Designing an antibody Fv against an SCP domain-containing protein

The target is an SCP domain-containing protein from Lophotrochozoa: MGCCYSQIFKSKDLSAFAQKWAEHLAASNSFQHSDCMHKGDRLGENIACKWSSSGGDYSGKEACDQWYSEISKHDFKNEPRATGTGHFTQMVWKGSKEIGVGKAKTSGGKVIVVASYRPAGNLVGSYKENVNPPK

The starting Fv, numbered sequentially along each chain, is: VH: QVQLQESGPGLVKPSETLSLTCAVSGHSISSDDSWGWIRQPPGRGLEWIGSIMNLANTETNPSLKSRATISVDTSKNQFSLKLNSVTAADTAVYYCARGDLIRMVFDYWGQGTLVTVSS VL: DIQLTQSPSFLSASVGDRVTIICRASQGVENYLAWYQQKPGKAPKLLIYAASKLQSGVPSRFSGSGSGTEFTLTISSLQPEDFATYYCQQNHRSPLTFGQGTKVEIK

Computed backbone of the complex, before any changes:
Amino acid sequence: MGCCYSQIFKSKDLSAFAQKWAEHLAASNSFQHSDCMHKGDRLGENIACKWSSSGGDYSGKEACDQWYSEISKHDFKNEPRATGTGHFTQMVWKGSKEIGVGKAKTSGGKVIVVASYRPAGNLVGSYKENVNPPK
Amino acid sequence: QVQLQESGPGLVKPSETLSLTCAVSGHSISSDDSWGWIRQPPGRGLEWIGSIMNLANTETNPSLKSRATISVDTSKNQFSLKLNSVTAADTAVYYCARGDLIRMVFDYWGQGTLVTVSS
Amino acid sequence: DIQLTQSPSFLSASVGDRVTIICRASQGVENYLAWYQQKPGKAPKLLIYAASKLQSGVPSRFSGSGSGTEFTLTISSLQPEDFATYYCQQNHRSPLTFGQGTKVEIK
């Protein structure tokens, strides 16, 4: 599970989408979001990559912990002006009901994790009602 | 437009610590970016010092790993290099640079700052 | 560490010439190779990434090819502003490494 807030359901459909995108990023040596469209639905998308000379793994939990750590910078009282906390807000977005996770590795030690969310989060004007302060 | 600007002392004495800061403007430092330091001794080639990824994960050149520390201050939109125990061999132009997590290539560079290590 | 060796280290050419620079890697790097241009007193500028993909804003006279251990940067018709030193860089395996550079002088 690793990347789920407690109220979100893992979807095999979204995991296949996320896996395909992670493999695309690895094969193309590129960093970009997908078009975030799957079967007519707009998806939310978080991407992380760990690169290590030791060739270590990068778990979905590690990626989620790094995305979640943006909470320390998030302003819960106002709509964000900059997107420096967008990974966190997507992870905890109340309106998102499903998550899929994919992971690809390169032979050179890059591990790419993609998480896809449906419905998409991070909608302008909706942050306060979808992103609650902890506790 | 993204702009990077190095700052720090241009002269450092042997055995001391070289400290540089890169101010980033035009974009907020985020976990989607790779932020790196590259140096170039006068008249010589480029050497990667290290990069910080995901705001926390640091990779440094093994020849410098014990001496180099890279950090980020997101509140100031800056990232920094500290290089301990410098010698004359550390005299170089130091560049800060921006890349992304996957390509690990640098598409935005600062103008560079010469740091001379001399008594 | 993956070492990159460029050939030639220096070359002199006339405006309009086709220029070819070779980068050889000590180990395979797949397509994880980039090319940079550096003019005197300036920071490097990214030209090519992923062996052959042209960075936005770079003139189409620049092209890259190769995979694995041997790569080529080609300037199809050398212009006066192409006087510079060119570096290859691999991003396949940490640490990131650069070639020693190829200085292009224009006659």

All structures and outcomes here are computed predictions, not measurements.

Problem: Imagine changing L to Y at VH position 101 and H to P at VL position 92. How does affinity compare with the start?

Solution: Predicted affinity is far lower. VH L101 lies against target A48 and C49, and VL H92 against target S107 and G108, but the variant cannot be placed reliably. Tyrosine may crowd the site, or proline may distort CDR-L3. Neither edit is kept.

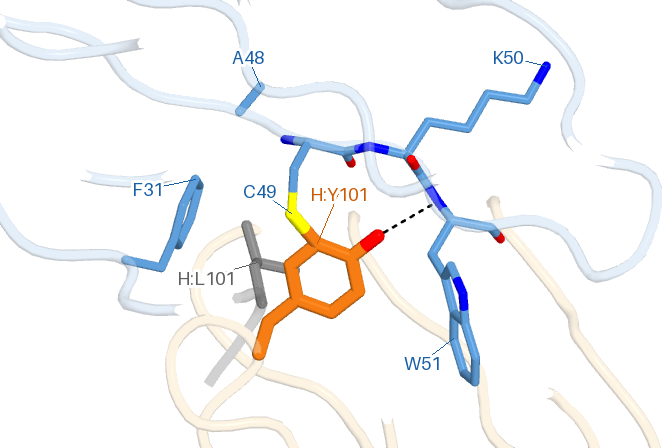
L to Y at VH 101 near target A48 and C49, with the old side chain gray, the new one orange and the target blue. Only one of the repeated predictions is pictured each time, with dashes for its possible hydrogen bonds; a bond that most other predictions lack is treated as absent in the text.

Problem: Should we worry about S to G at VH position 31 with V to I at VL position 29?

Solution: No, predicted binding improves, and we keep both. VH S31 hydrogen-bonds to target E70 and H87, whereas glycine only grazes H87. VL 29 makes no lasting contact either way, so the contacts do not explain the gain.

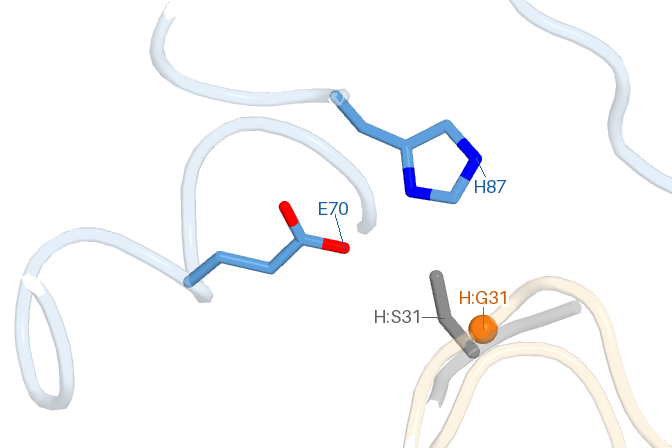
S to G at VH 31, beside target E70 and H87.

Problem: Is D to E at VH position 33 a downgrade from the best design so far?

Solution: No, it is predicted to be a lateral move, and aspartate stays. Neither acid steadily touches the target from this CDR-H1 position.

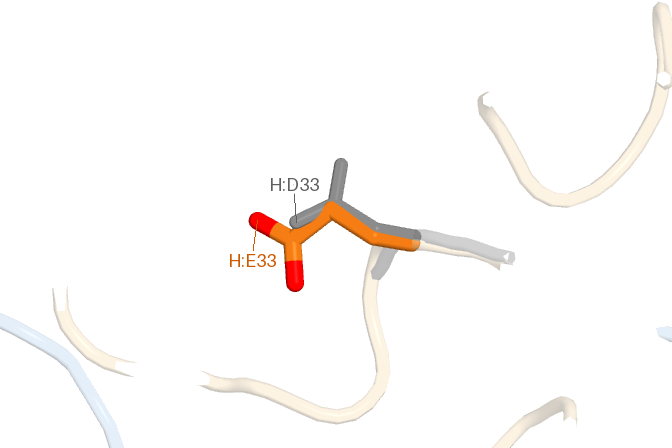
D to E at VH 33, with no target residue near enough to draw.

Problem: Does M to F at VH position 104 make the association less stable?

Solution: No, predicted stability is about the same, and methionine stays. Both side chains rest on target W51, and phenylalanine also reaches target K110. This CDR-H3 position seems to accept either hydrophobic shape.

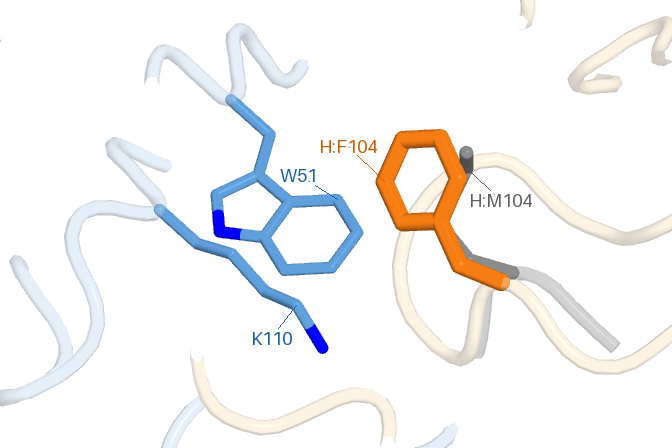
M to F at VH 104, beside target W51 and K110.

Problem: Does D to P at VH position 100, with N to S at VL position 91, do anything to binding?

Solution: Yes, predicted binding weakens greatly, so both are dropped. Proline loses the aspartate's contact with target F31, which neighboring VH L101 also leaves. Serine retains a backbone hydrogen bond to target K110 but loses the bond to target N29. Proline may reshape CDR-H3, though either edit could be responsible.

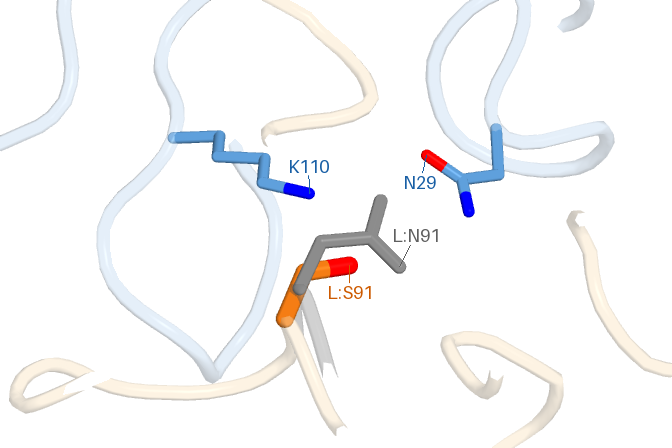
N to S at VL 91, beside target N29 and K110.

Problem: Suppose we change only L to R at VL position 96. How does affinity compare?

Solution: Predicted affinity is lower, and leucine stays. Arginine still meets target W51, but VH M53 loses touch with that ring. A long, charged side chain probably fits poorly into this hydrophobic contact.

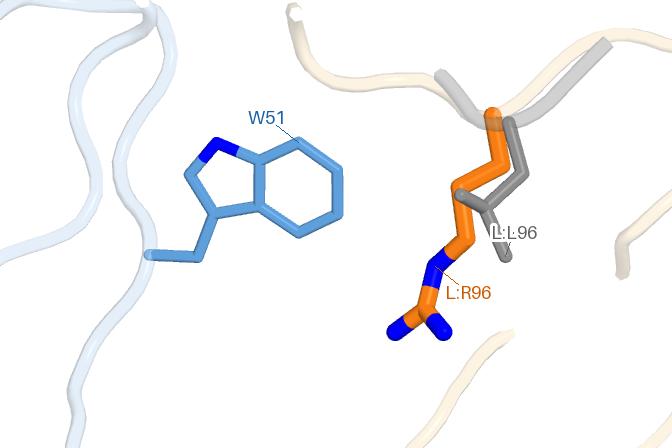
L to R at VL 96, beside target W51.

Problem: Is E to H at VH position 59 cause for concern?

Solution: No, it should enhance predicted binding, and we keep it. Glutamate touches target W51 and S52 and hydrogen-bonds to S53. Histidine lies against target K50 and W51 and bonds to the W51 backbone, while VH N57 gains a bond to target Y58. A polar ring may suit this strand better than an acid. The bond from VL N91 to target N29 disappears, so it seems dispensable.

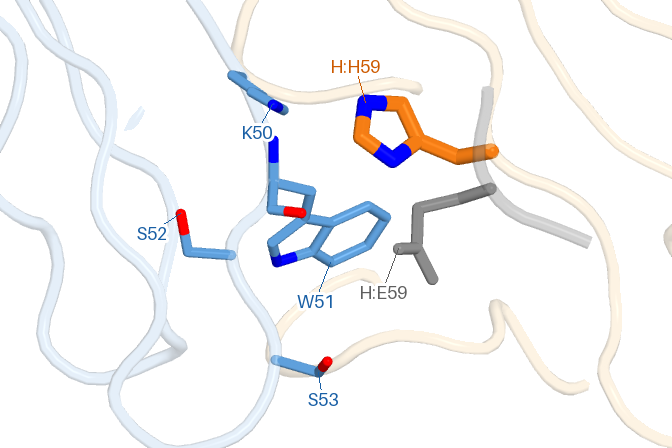
E to H at VH 59, beside target K50, W51, S52 and S53.

Problem: Should I to T at VH position 29 count as a downgrade?

Solution: Yes, a predicted downgrade, so isoleucine stays. It only brushes target G84, and threonine makes no lasting contact. Yet VH D100 loses its hold on target S30 and F31, suggesting that isoleucine supports the binding loops from within.

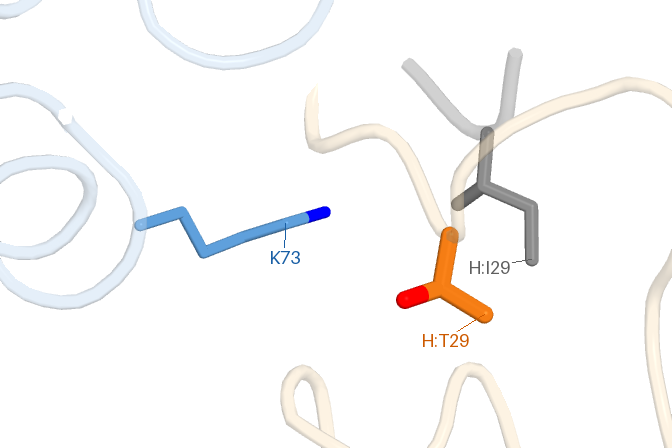
I to T at VH 29, with target K73.

Problem: Do S to K at VH position 28 and Y to H at VL position 32 destabilize the complex?

Solution: No, predicted stability hardly changes, and neither is kept. Lysine still touches target A82 but lacks serine's hydrogen bond to its backbone. Histidine meets target N29 as tyrosine does. Both sites seem tolerant, though opposing effects could cancel.

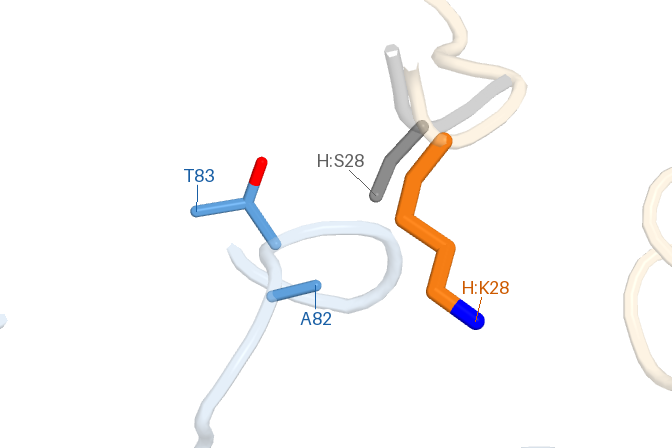
S to K at VH 28, beside target A82 and T83.

Problem: Does Y to L at VL position 32 affect binding at all?

Solution: Yes, it strengthens predicted binding and is carried forward. Leucine preserves the contact with target N29, and VH M53 gains one with target K50. A nonpolar side chain without a ring may let the Fv settle better, though the local contacts reveal little.

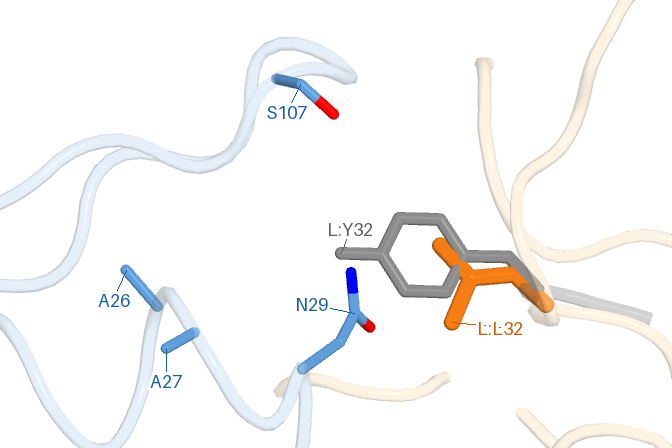
Y to L at VL 32, near target A26, A27, N29 and S107.

Problem: Picture the best design so far with L to S at VL position 96. What happens to affinity?

Solution: Predicted affinity falls, and leucine stays. Serine scarcely reaches target W51, and VH N57 loses its bond to target Y58. Taken with the arginine result, this suggests that W51 needs a nonpolar partner of about leucine's size here.

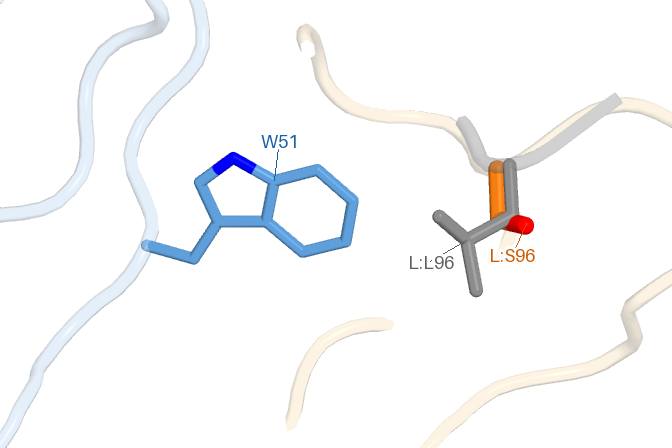
L to S at VL 96, beside target W51.

Problem: Might N to L at VH position 54 and R to S at VH position 103 wreck binding?

Solution: No, predicted binding improves, and we keep both. Asparagine touches target A48 and hydrogen-bonds to Y58, Q66 and the C49 backbone. Leucine gives up those bonds and nestles against target A48, Q66 and W67. At VH 103, contact with target S30 gives way to a backbone bond to K110. Covering nonpolar surface may outweigh the lost bonds, but neither edit can be credited alone.

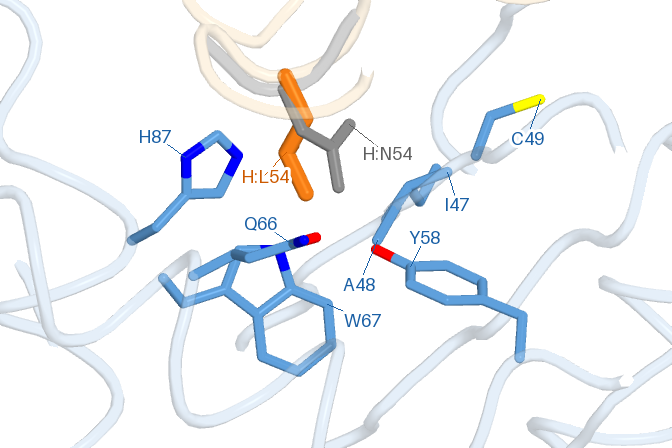
N to L at VH 54, among target A48, C49, Y58, Q66 and W67.

Problem: Is S to A at VH position 28, with S to G at VL position 94, a downgrade?

Solution: Yes, predicted binding is weaker, and both are dropped. Alanine loses serine's faint contact with target A82 and T83, while glycine nearly lets go of target W51. VH L54 also leaves target Q66 and W67. Reduced cover on W51 is a plausible cause, but it is not isolated.

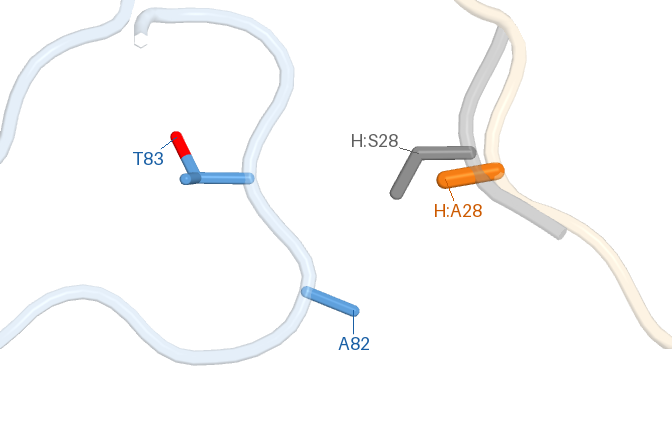
S to A at VH 28, near target A82 and T83.

Problem: Do D to T at VH position 32 and S to V at VL position 94 loosen the association?

Solution: Yes, predicted stability drops sharply, so neither is kept. Threonine still touches target F31 but loses aspartate's hydrogen bond to target H87. Valine remains against target W51, while VH M53 leaves target C49 and K50. The missing bond may matter, as may valine's branched shape.

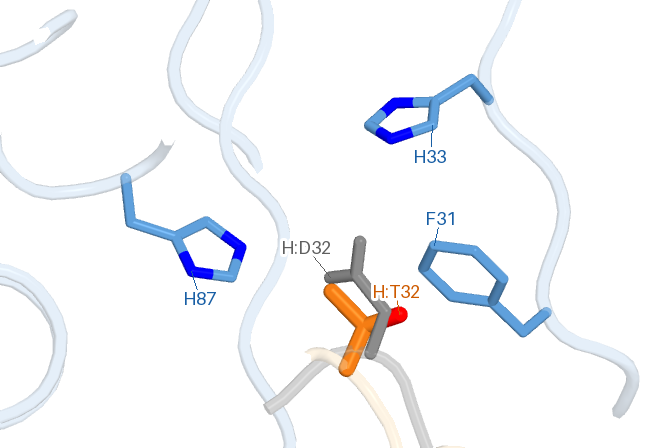
D to T at VH 32, near target F31, H33 and H87.

Problem: Do N to V at VH position 57 and N to T at VL position 91 make any difference?

Solution: Yes, predicted binding is much weaker, and both are dropped. VH N57 touches target K50 and hydrogen-bonds to Y58, Q66 and the C49 backbone. Valine, with no polar group, merely touches Q66, and VH M53 leaves target C49, K50 and W51. VL 91 keeps its backbone bond to target K110, so VH 57 is the likelier, though unproven, cause.

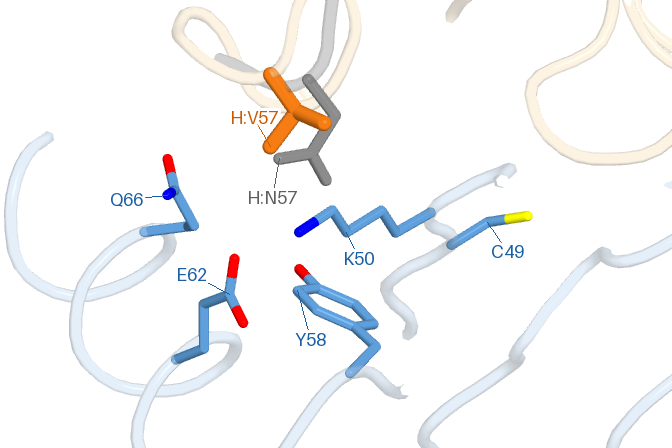
N to V at VH 57, near target C49, K50, Y58 and Q66.

Problem: Imagine changing only M to E at VH position 53. How does affinity compare?

Solution: Predicted affinity is far lower, and methionine stays. It lies along target C49, K50 and W51, whereas glutamate makes no lasting contact despite the nearby lysine. VH L54 also leaves target W67, and VH N57 loses its bond to target C49. A charge here probably unseats CDR-H2.

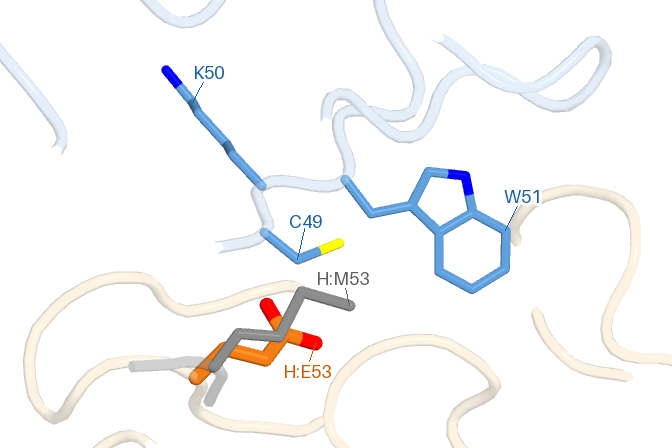
M to E at VH 53, near target C49, K50 and W51.

The best design overall is predicted to bind far better than the start. In VH it carries S to G at 31, N to L at 54, E to H at 59 and R to S at 103. In VL it carries V to I at 29 and Y to L at 32.

Its sequence is: VH: QVQLQESGPGLVKPSETLSLTCAVSGHSISGDDSWGWIRQPPGRGLEWIGSIMLLANTHTNPSLKSRATISVDTSKNQFSLKLNSVTAADTAVYYCARGDLISMVFDYWGQGTLVTVSS VL: DIQLTQSPSFLSASVGDRVTIICRASQGIENLLAWYQQKPGKAPKLLIYAASKLQSGVPSRFSGSGSGTEFTLTISSLQPEDFATYYCQQNHRSPLTFGQGTKVEIK

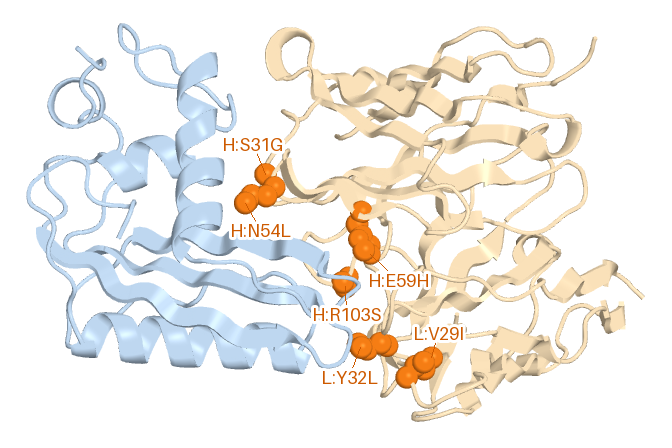
The final complex, with the target pale blue, the binder pale orange and changed side chains as orange spheres.

The predictions favor nonpolar cover over the target strand from A48 to W51: methionine at VH 53, leucine at VL 96, methionine or phenylalanine at VH 104 and, judging from a paired edit, leucine at VH 54. They prefer histidine to glutamate at VH 59, and leucine to tyrosine at VL 32, beside target N29. VH L101 and I102 sit against target F31 and C49, although I102 is never varied.

They also favor retaining VH I29 and, less certainly, the hydrogen bonds from VH D32 to target H87 and from VH N57 to target C49, Y58 and Q66. They disfavor glutamate at VH 53, arginine or serine at VL 96 and, on paired evidence only, replacing VL S94 or VL N91, or putting proline at VH 100 or VL 92.